Researcher: The target is a fibronectin type-III domain-containing protein from unclassified Bacteroidota.

Target sequence: MEEPSYREEENTVKPADKEESNADAVEWGPTSTTVTTDSITDISRTSAKAGGYVINPDDDLIITAGVCFSTESNPVAYEDDSFVLQGISDSGEGFTLNLENLAPNTLYYAKAFVAVWTWSNFGLAYGNEVTFTTGQ

Starting minibinder: QTEKERLKKAFSEFVREAFADLDKKLKEMKAKGMSKKELSKLISSFKEKIKEGQELLEFLLSQ

Co-folded model of the target and the binder:
């Protein structure tokens, strides 16, 4: 399954396709909603406190918010076992969540994310990437 | 550890399926005319489903 991407407005067109596909994969489109990724705090051997701050200027409907994380850079929301959905905020303001069951002594990459409905499309926004290392 | 990876992947697939179902429902509601109240209720129900799935995942990972 391929990750959704934003739709472009210009003449750069690829055919819509589902080469390898789950038939009902969601296609992400444009949104004005943004999120930042908080610095990671309260880092232990197997847990950490994460969060973000959502700015939602067009009052898009916030569906989920959270932090995705991985041992490789550029984690992707809703992918694989490095994905965490917590701290869902209806207001589009700050949120926090605990990352649990992490490997000890391990470098992680994390990004906040927010998924919205704009009345026309789903949108997915990522925050800046941060890193942290769990304790021994 | 492979079991934990399998559980996380299963949750990721659950979330994708839930979004696909929500997309289908939103398209149906848009075609019929959508009220803010009905939409808010649909989104709230979806959020609760995801929260319950996340709580189950966290419980299973802590075993």

Modeller: All structures and outcomes here are computed predictions, with no experimental check.

Researcher: What do K8R, S12A and F19L do in the binder's first helix?

Modeller: Computed binding goes up sharply, and this mutant becomes the working design. Lys8 lay against target Asp81, whereas Arg8 hydrogen-bonds to the target's Glu100 backbone. Ala12 trades serine's bond to the target's Tyr78 backbone for nonpolar contact with Phe83. Leu19 keeps only Tyr78 from phenylalanine's broad patch, which included target Trp28, Ile63 and Phe122. No single mutation can be credited.

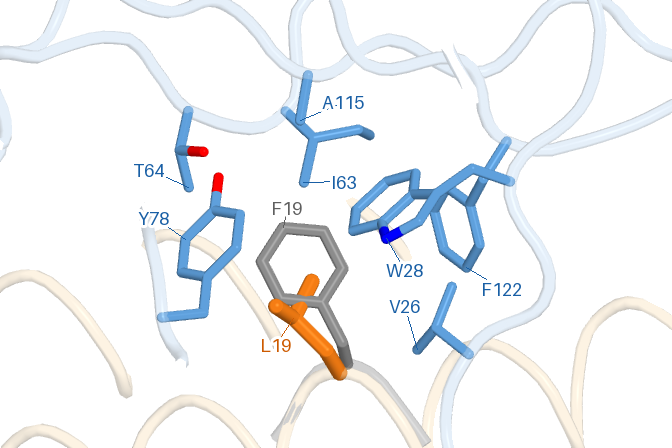
F19L, with the old side chain gray, the new one orange, and target residues including Trp28, Tyr78 and Phe122 blue. The close-ups each come from a single predicted structure, whose polar contacts are dashed; some don't hold up in repeat predictions, and the text doesn't count them.

Researcher: And R16F with A20W, on the same helix?

Modeller: That mutant underperforms badly in silico. Arg16 rested on target Tyr78 and bonded to its backbone, while Ala20 grazed target Asp24 and Val26. The mutant cannot be placed reliably. Phenylalanine's side chain cannot donate that bond, and tryptophan may be too bulky.

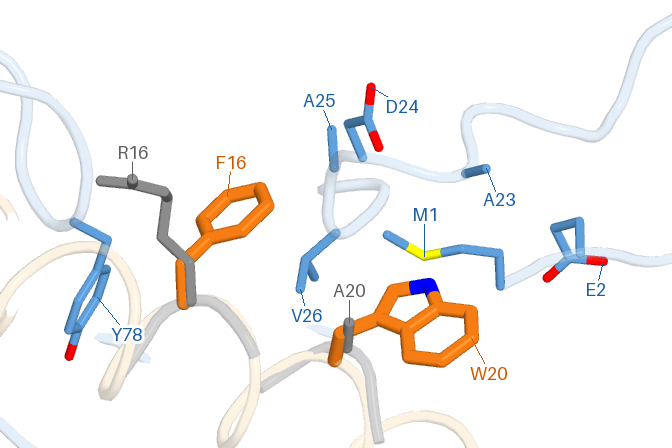
R16F and A20W near target Asp24, Val26 and Tyr78.

Researcher: What about E5R and K51L, one on each helix?

Modeller: Computed binding goes up, and both are carried forward. Position 5 has no stable target contact either way. Leu51, unlike the lysine, settles against target Leu85, and binder Leu19 now reaches target Trp28. Added hydrophobic contact is a plausible cause, though it isn't isolated.

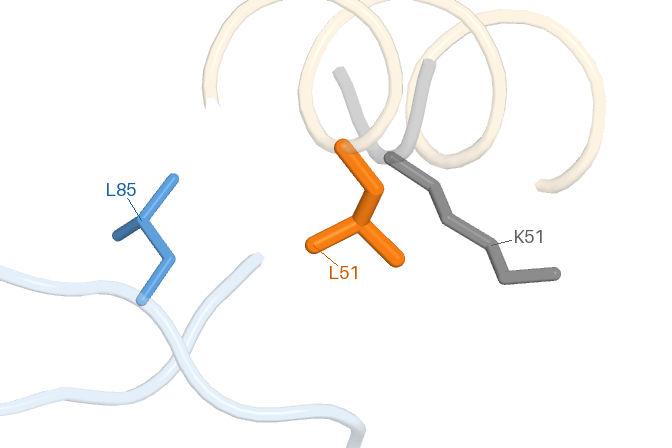
K51L beside target Leu85.

Researcher: How do A12L and R16W fare in the first helix?

Modeller: Computed binding falls steeply. Ala12 sat on target Phe83, and Arg16 both held target Tyr78 and formed a salt bridge with Glu79. No dependable pose emerges, so crowding at position 12 and the cost of losing arginine's charge are only inferences.

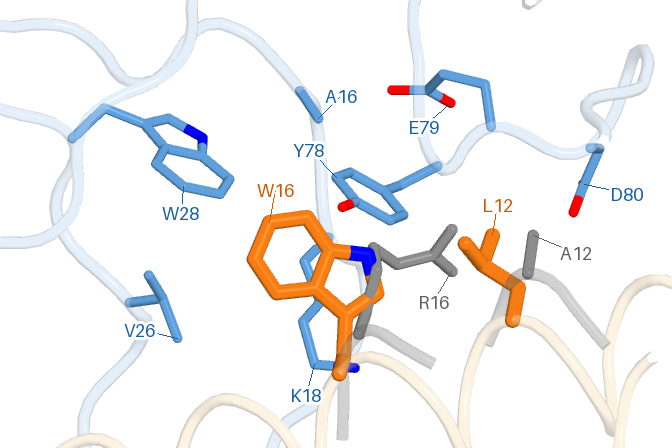
R16W and A12L near target Tyr78, Glu79 and Asp80.

Researcher: Take F11I, V15L and K30L, along that helix.

Modeller: Together they underperform heavily in silico. Phe11 lay against target Phe83 and Leu85, Val15 against target Tyr78 and Phe83, and Lys30 bonded to the target's Trp119 backbone. The mutant's placement is uncertain. Reshaping the nonpolar side chains may spoil their fit, and leucine cannot replace lysine as a donor.

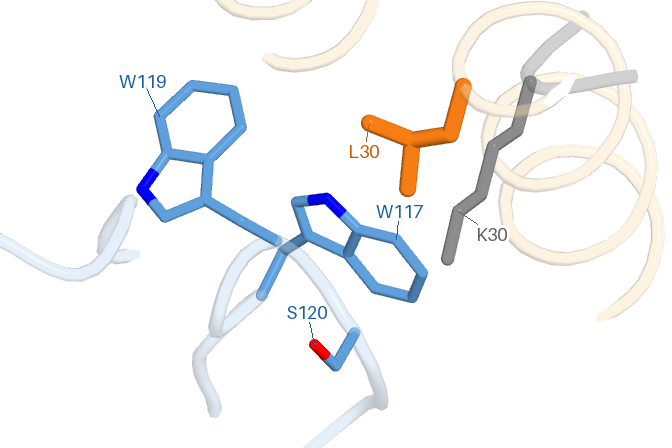
K30L near target Trp117, Trp119 and Ser120.

Researcher: What happens with R16M and L26R, also in the first helix?

Modeller: There is a large drop in computed binding. Met16 still touches target Tyr78 but loses the backbone bond and the Glu79 salt bridge. Arg26 keeps leucine's target partners, Trp117 and Phe122, and adds Asn121. Binder Lys47 gains a salt bridge to target Asp90, while Leu19 leaves target Trp28. Losing Arg16's polar contacts may be responsible, as may charge at position 26.

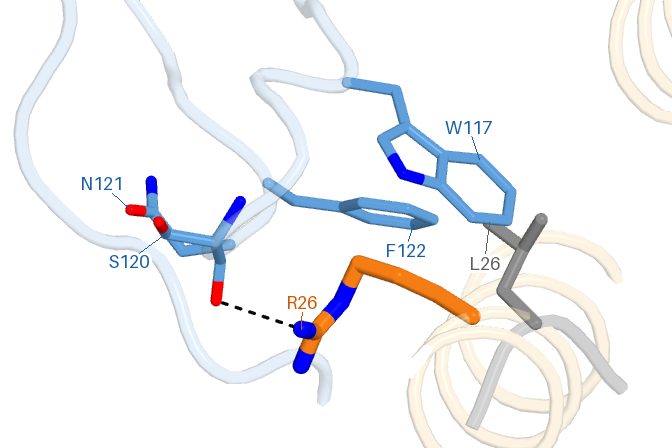
L26R among target Trp117, Asn121 and Phe122.

Researcher: And A12L paired with L39Y in the second helix?

Modeller: Computed binding goes far down. Ala12 met target Phe83, Leu39 met target Trp117 and Trp119, and the mutant has no trustworthy pose. Both mutants carrying Leu12 fare poorly, suggesting limited room there, although each has another mutation.

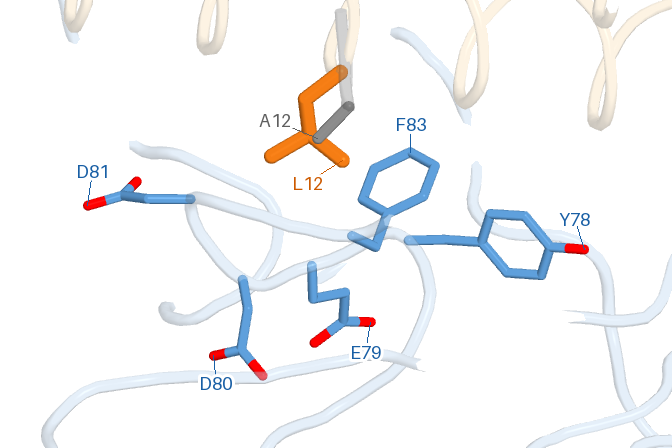
A12L near target Tyr78, Asp80 and Phe83.

Researcher: What of R8E and L19V in the first helix, with E58K in the second?

Modeller: In silico, this mutant underperforms by a wide margin. Arg8 bonded to the backbone of target Glu100 and Asn101, Leu19 touched target Trp28 and Tyr78, and Glu58 brushed target Val84. The new arrangement is unresolved, but glutamate cannot donate arginine's bonds, and valine has less reach than leucine.

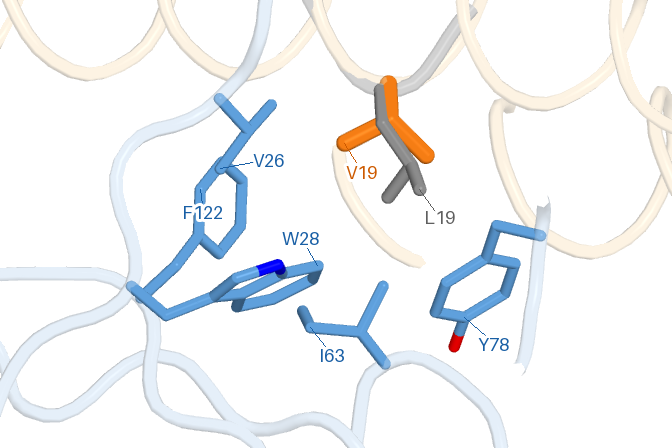
L19V, with the mutant laid onto the earlier design's pose, near target Trp28 and Tyr78.

Researcher: How about Q54R and E58A in the second helix?

Modeller: They send computed binding sharply down. Gln54 lay against target Val84 and Leu85 and bonded to the Leu85 backbone, while Glu58 hardly touched the target. Losing glutamine's fit seems the likelier cause, but there is no reliable pose to confirm it.

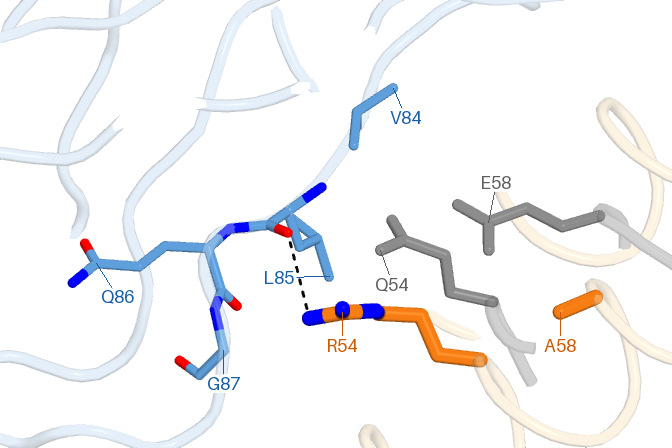
Q54R and E58A beside target Val84, Leu85 and Gln86.

Researcher: Consider K4E, R8F and E58D, toward the binder's two ends.

Modeller: The mutant strongly underperforms in silico. Phe8 only skims target Ser82 and Phe83, giving up arginine's bonds to Glu100 and Asn101. Positions 4 and 58 lose faint contacts with target Asn101 and Val84, respectively. This again suggests that position 8 needs a hydrogen-bond donor.

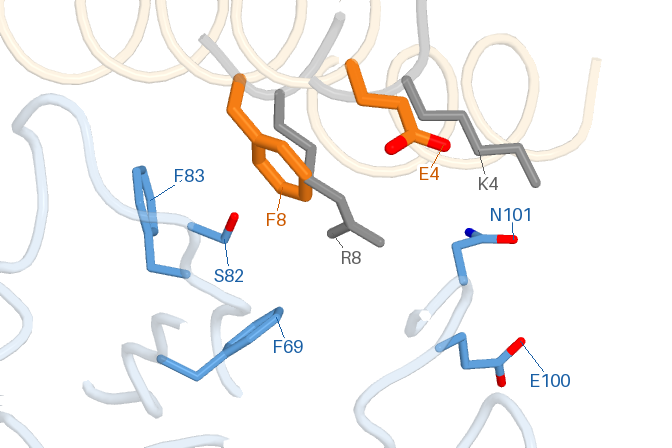
R8F and K4E near target Phe83, Glu100 and Asn101.

Researcher: What do E13Q in the first helix and I43V and L61P in the second do?

Modeller: Computed binding goes down. Position 13 stays off the interface. Val43 keeps target Leu61 but swaps Ile63 for Trp117. Binder Pro61 loses leucine's contact with target Asn101 and may disturb the helix end. Contacts appear with target Asp80, Asp81 and Gln86, but binder Arg8 loses its backbone bonds and Phe11 leaves target Phe83.

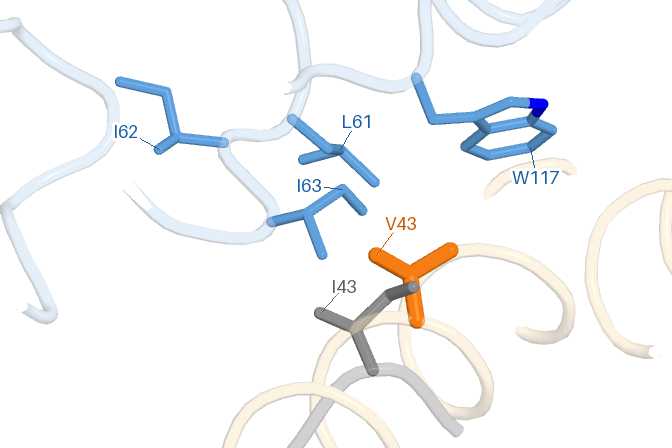
I43V among target Leu61, Ile63 and Trp117.

Researcher: And D23K with L51E, one per helix?

Modeller: Computed binding is about level, so the working design stays. Lys23 keeps aspartate's contact with target Phe122 and adds a hydrogen bond to Asn121, while Glu51 loses target Leu85. Gain and loss may cancel, or neither may matter much.

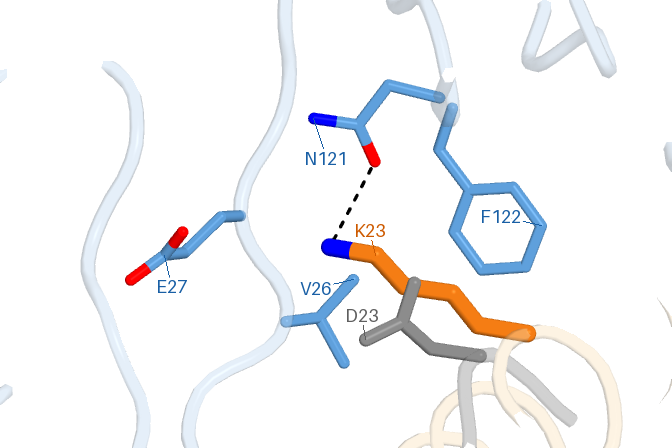
D23K beside target Asn121 and Phe122.

Researcher: What comes of A12R and L26M in the first helix?

Modeller: A steep fall in computed binding. Arg12 extends beyond target Phe83 to Tyr78, Glu79 and Asp80, yet binder Arg8 loses its bond to target Glu100. Met26 keeps target Trp117 but loses Phe122. As with leucine, bulk at position 12 may displace the helix.

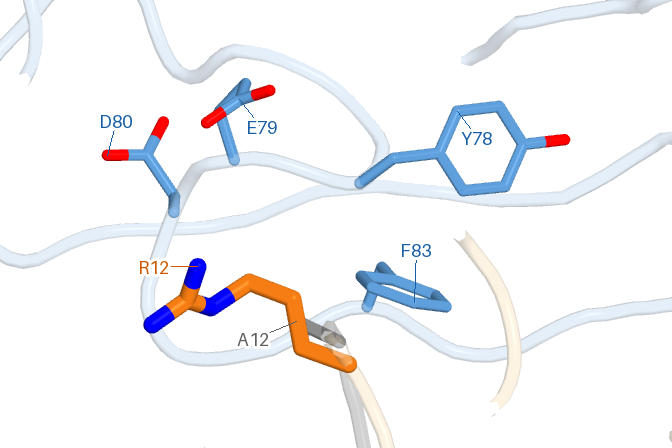
A12R with target Tyr78, Glu79, Asp80 and Phe83.

Researcher: How about D23F in the first helix, with E38D and K47M in the second?

Modeller: This mutant outperforms the working design in silico and replaces it. Asp23 touched only target Phe122, whereas Phe23 also reaches Val26, Trp28 and Ile63. Met47 gives up lysine's bond to the target's Ile62 backbone, keeps Ile63, and adds Thr64 and Ile88. Position 38 stays out of contact. Binder Lys27 gains target Phe122, while binder Leu19, Leu22 and Leu26 lose target Trp28, Phe122 and Trp117, respectively. Nonpolar side chains probably suit this largely hydrophobic surface better than charged ones, though the credit can't be divided.

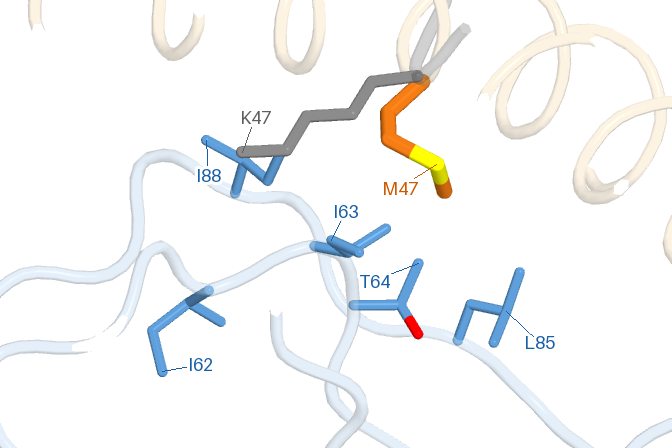
K47M near target Ile63, Thr64 and Ile88.

Researcher: What about E3R and K24R in the first helix, plus K41A in the second?

Modeller: Computed binding is essentially unchanged, and they aren't kept. None of these positions holds a lasting target contact before or after. Binder Lys36 loses its salt bridge to target Asp59, at no evident cost.

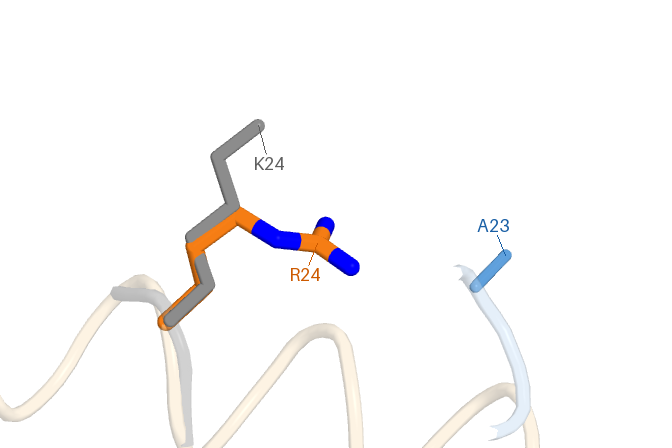
K24R near target Ala23.

Researcher: And the second-helix neighbours L39F and S40K?

Modeller: They roughly match the working design in silico and aren't adopted. Phe39 adds target Trp117 to leucine's Trp119 contact. Ser40 grazed target Leu61, whereas Lys40 rests on it and forms a salt bridge with target Asp90. Elsewhere, binder Leu22 gains target Ile63 and Phe122, but Phe23 trades target Trp28 and Ile63 for Trp117, and Lys27 leaves Phe122. The contacts seem merely redistributed.

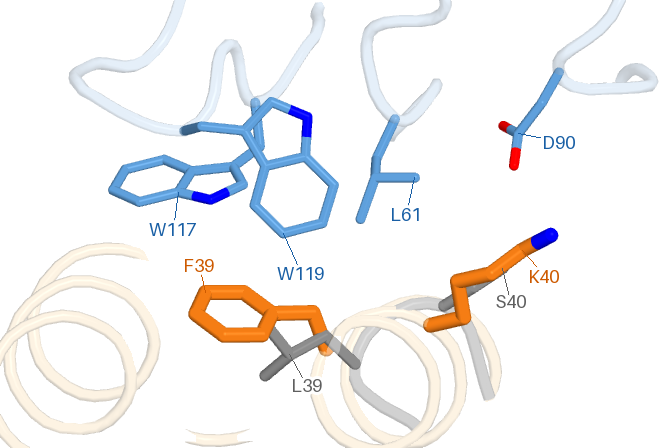
L39F and S40K with target Leu61, Asp90, Trp117 and Trp119.

Researcher: Which design comes out best overall?

Modeller: The one carrying E5R, K8R, S12A, F19L, D23F, E38D, K47M and K51L. Its computed binding is far above the start's, and its interface is confidently predicted.

Final sequence: QTEKRRLRKAFAEFVREALADLFKKLKEMKAKGMSKKDLSKLISSFMEKILEGQELLEFLLSQ

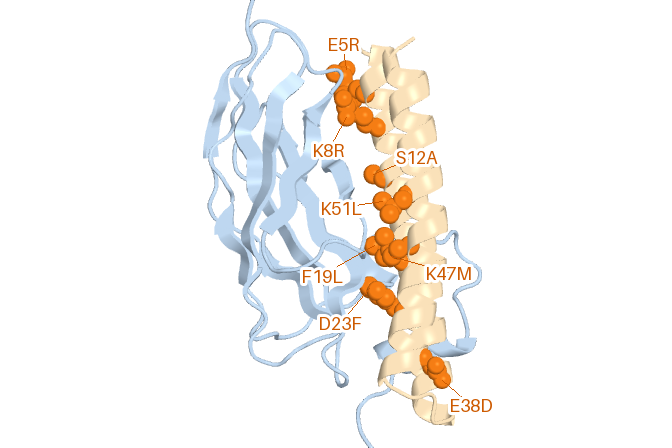
The whole final complex, with the target pale blue, the binder pale orange and side chains that differ from the start as orange spheres.

Researcher: So what does this target want from a binder?

Modeller: The predictions favor a nonpolar face with hydrogen bonds to the target's backbone. On the first helix, Phe11, a small Ala12, Val15 and Leu19 cover target Tyr78 and Phe83, while aromatic Phe23 meets target Val26, Trp28, Ile63 and Phe122. On the second, hydrophobic Ile43 and Met47 cover target Ile63, and Leu51 meets target Leu85. The favored backbone partners are Arg8 for target Glu100 and Asn101, Arg16 for target Tyr78, and Gln54 for target Leu85.

They disfavor replacing those polar residues, putting bulk at position 12 and, more tentatively, proline near the second helix's end. Every mutant combines mutations, so each preference is an inference, and extra contacts alone don't ensure better computed binding.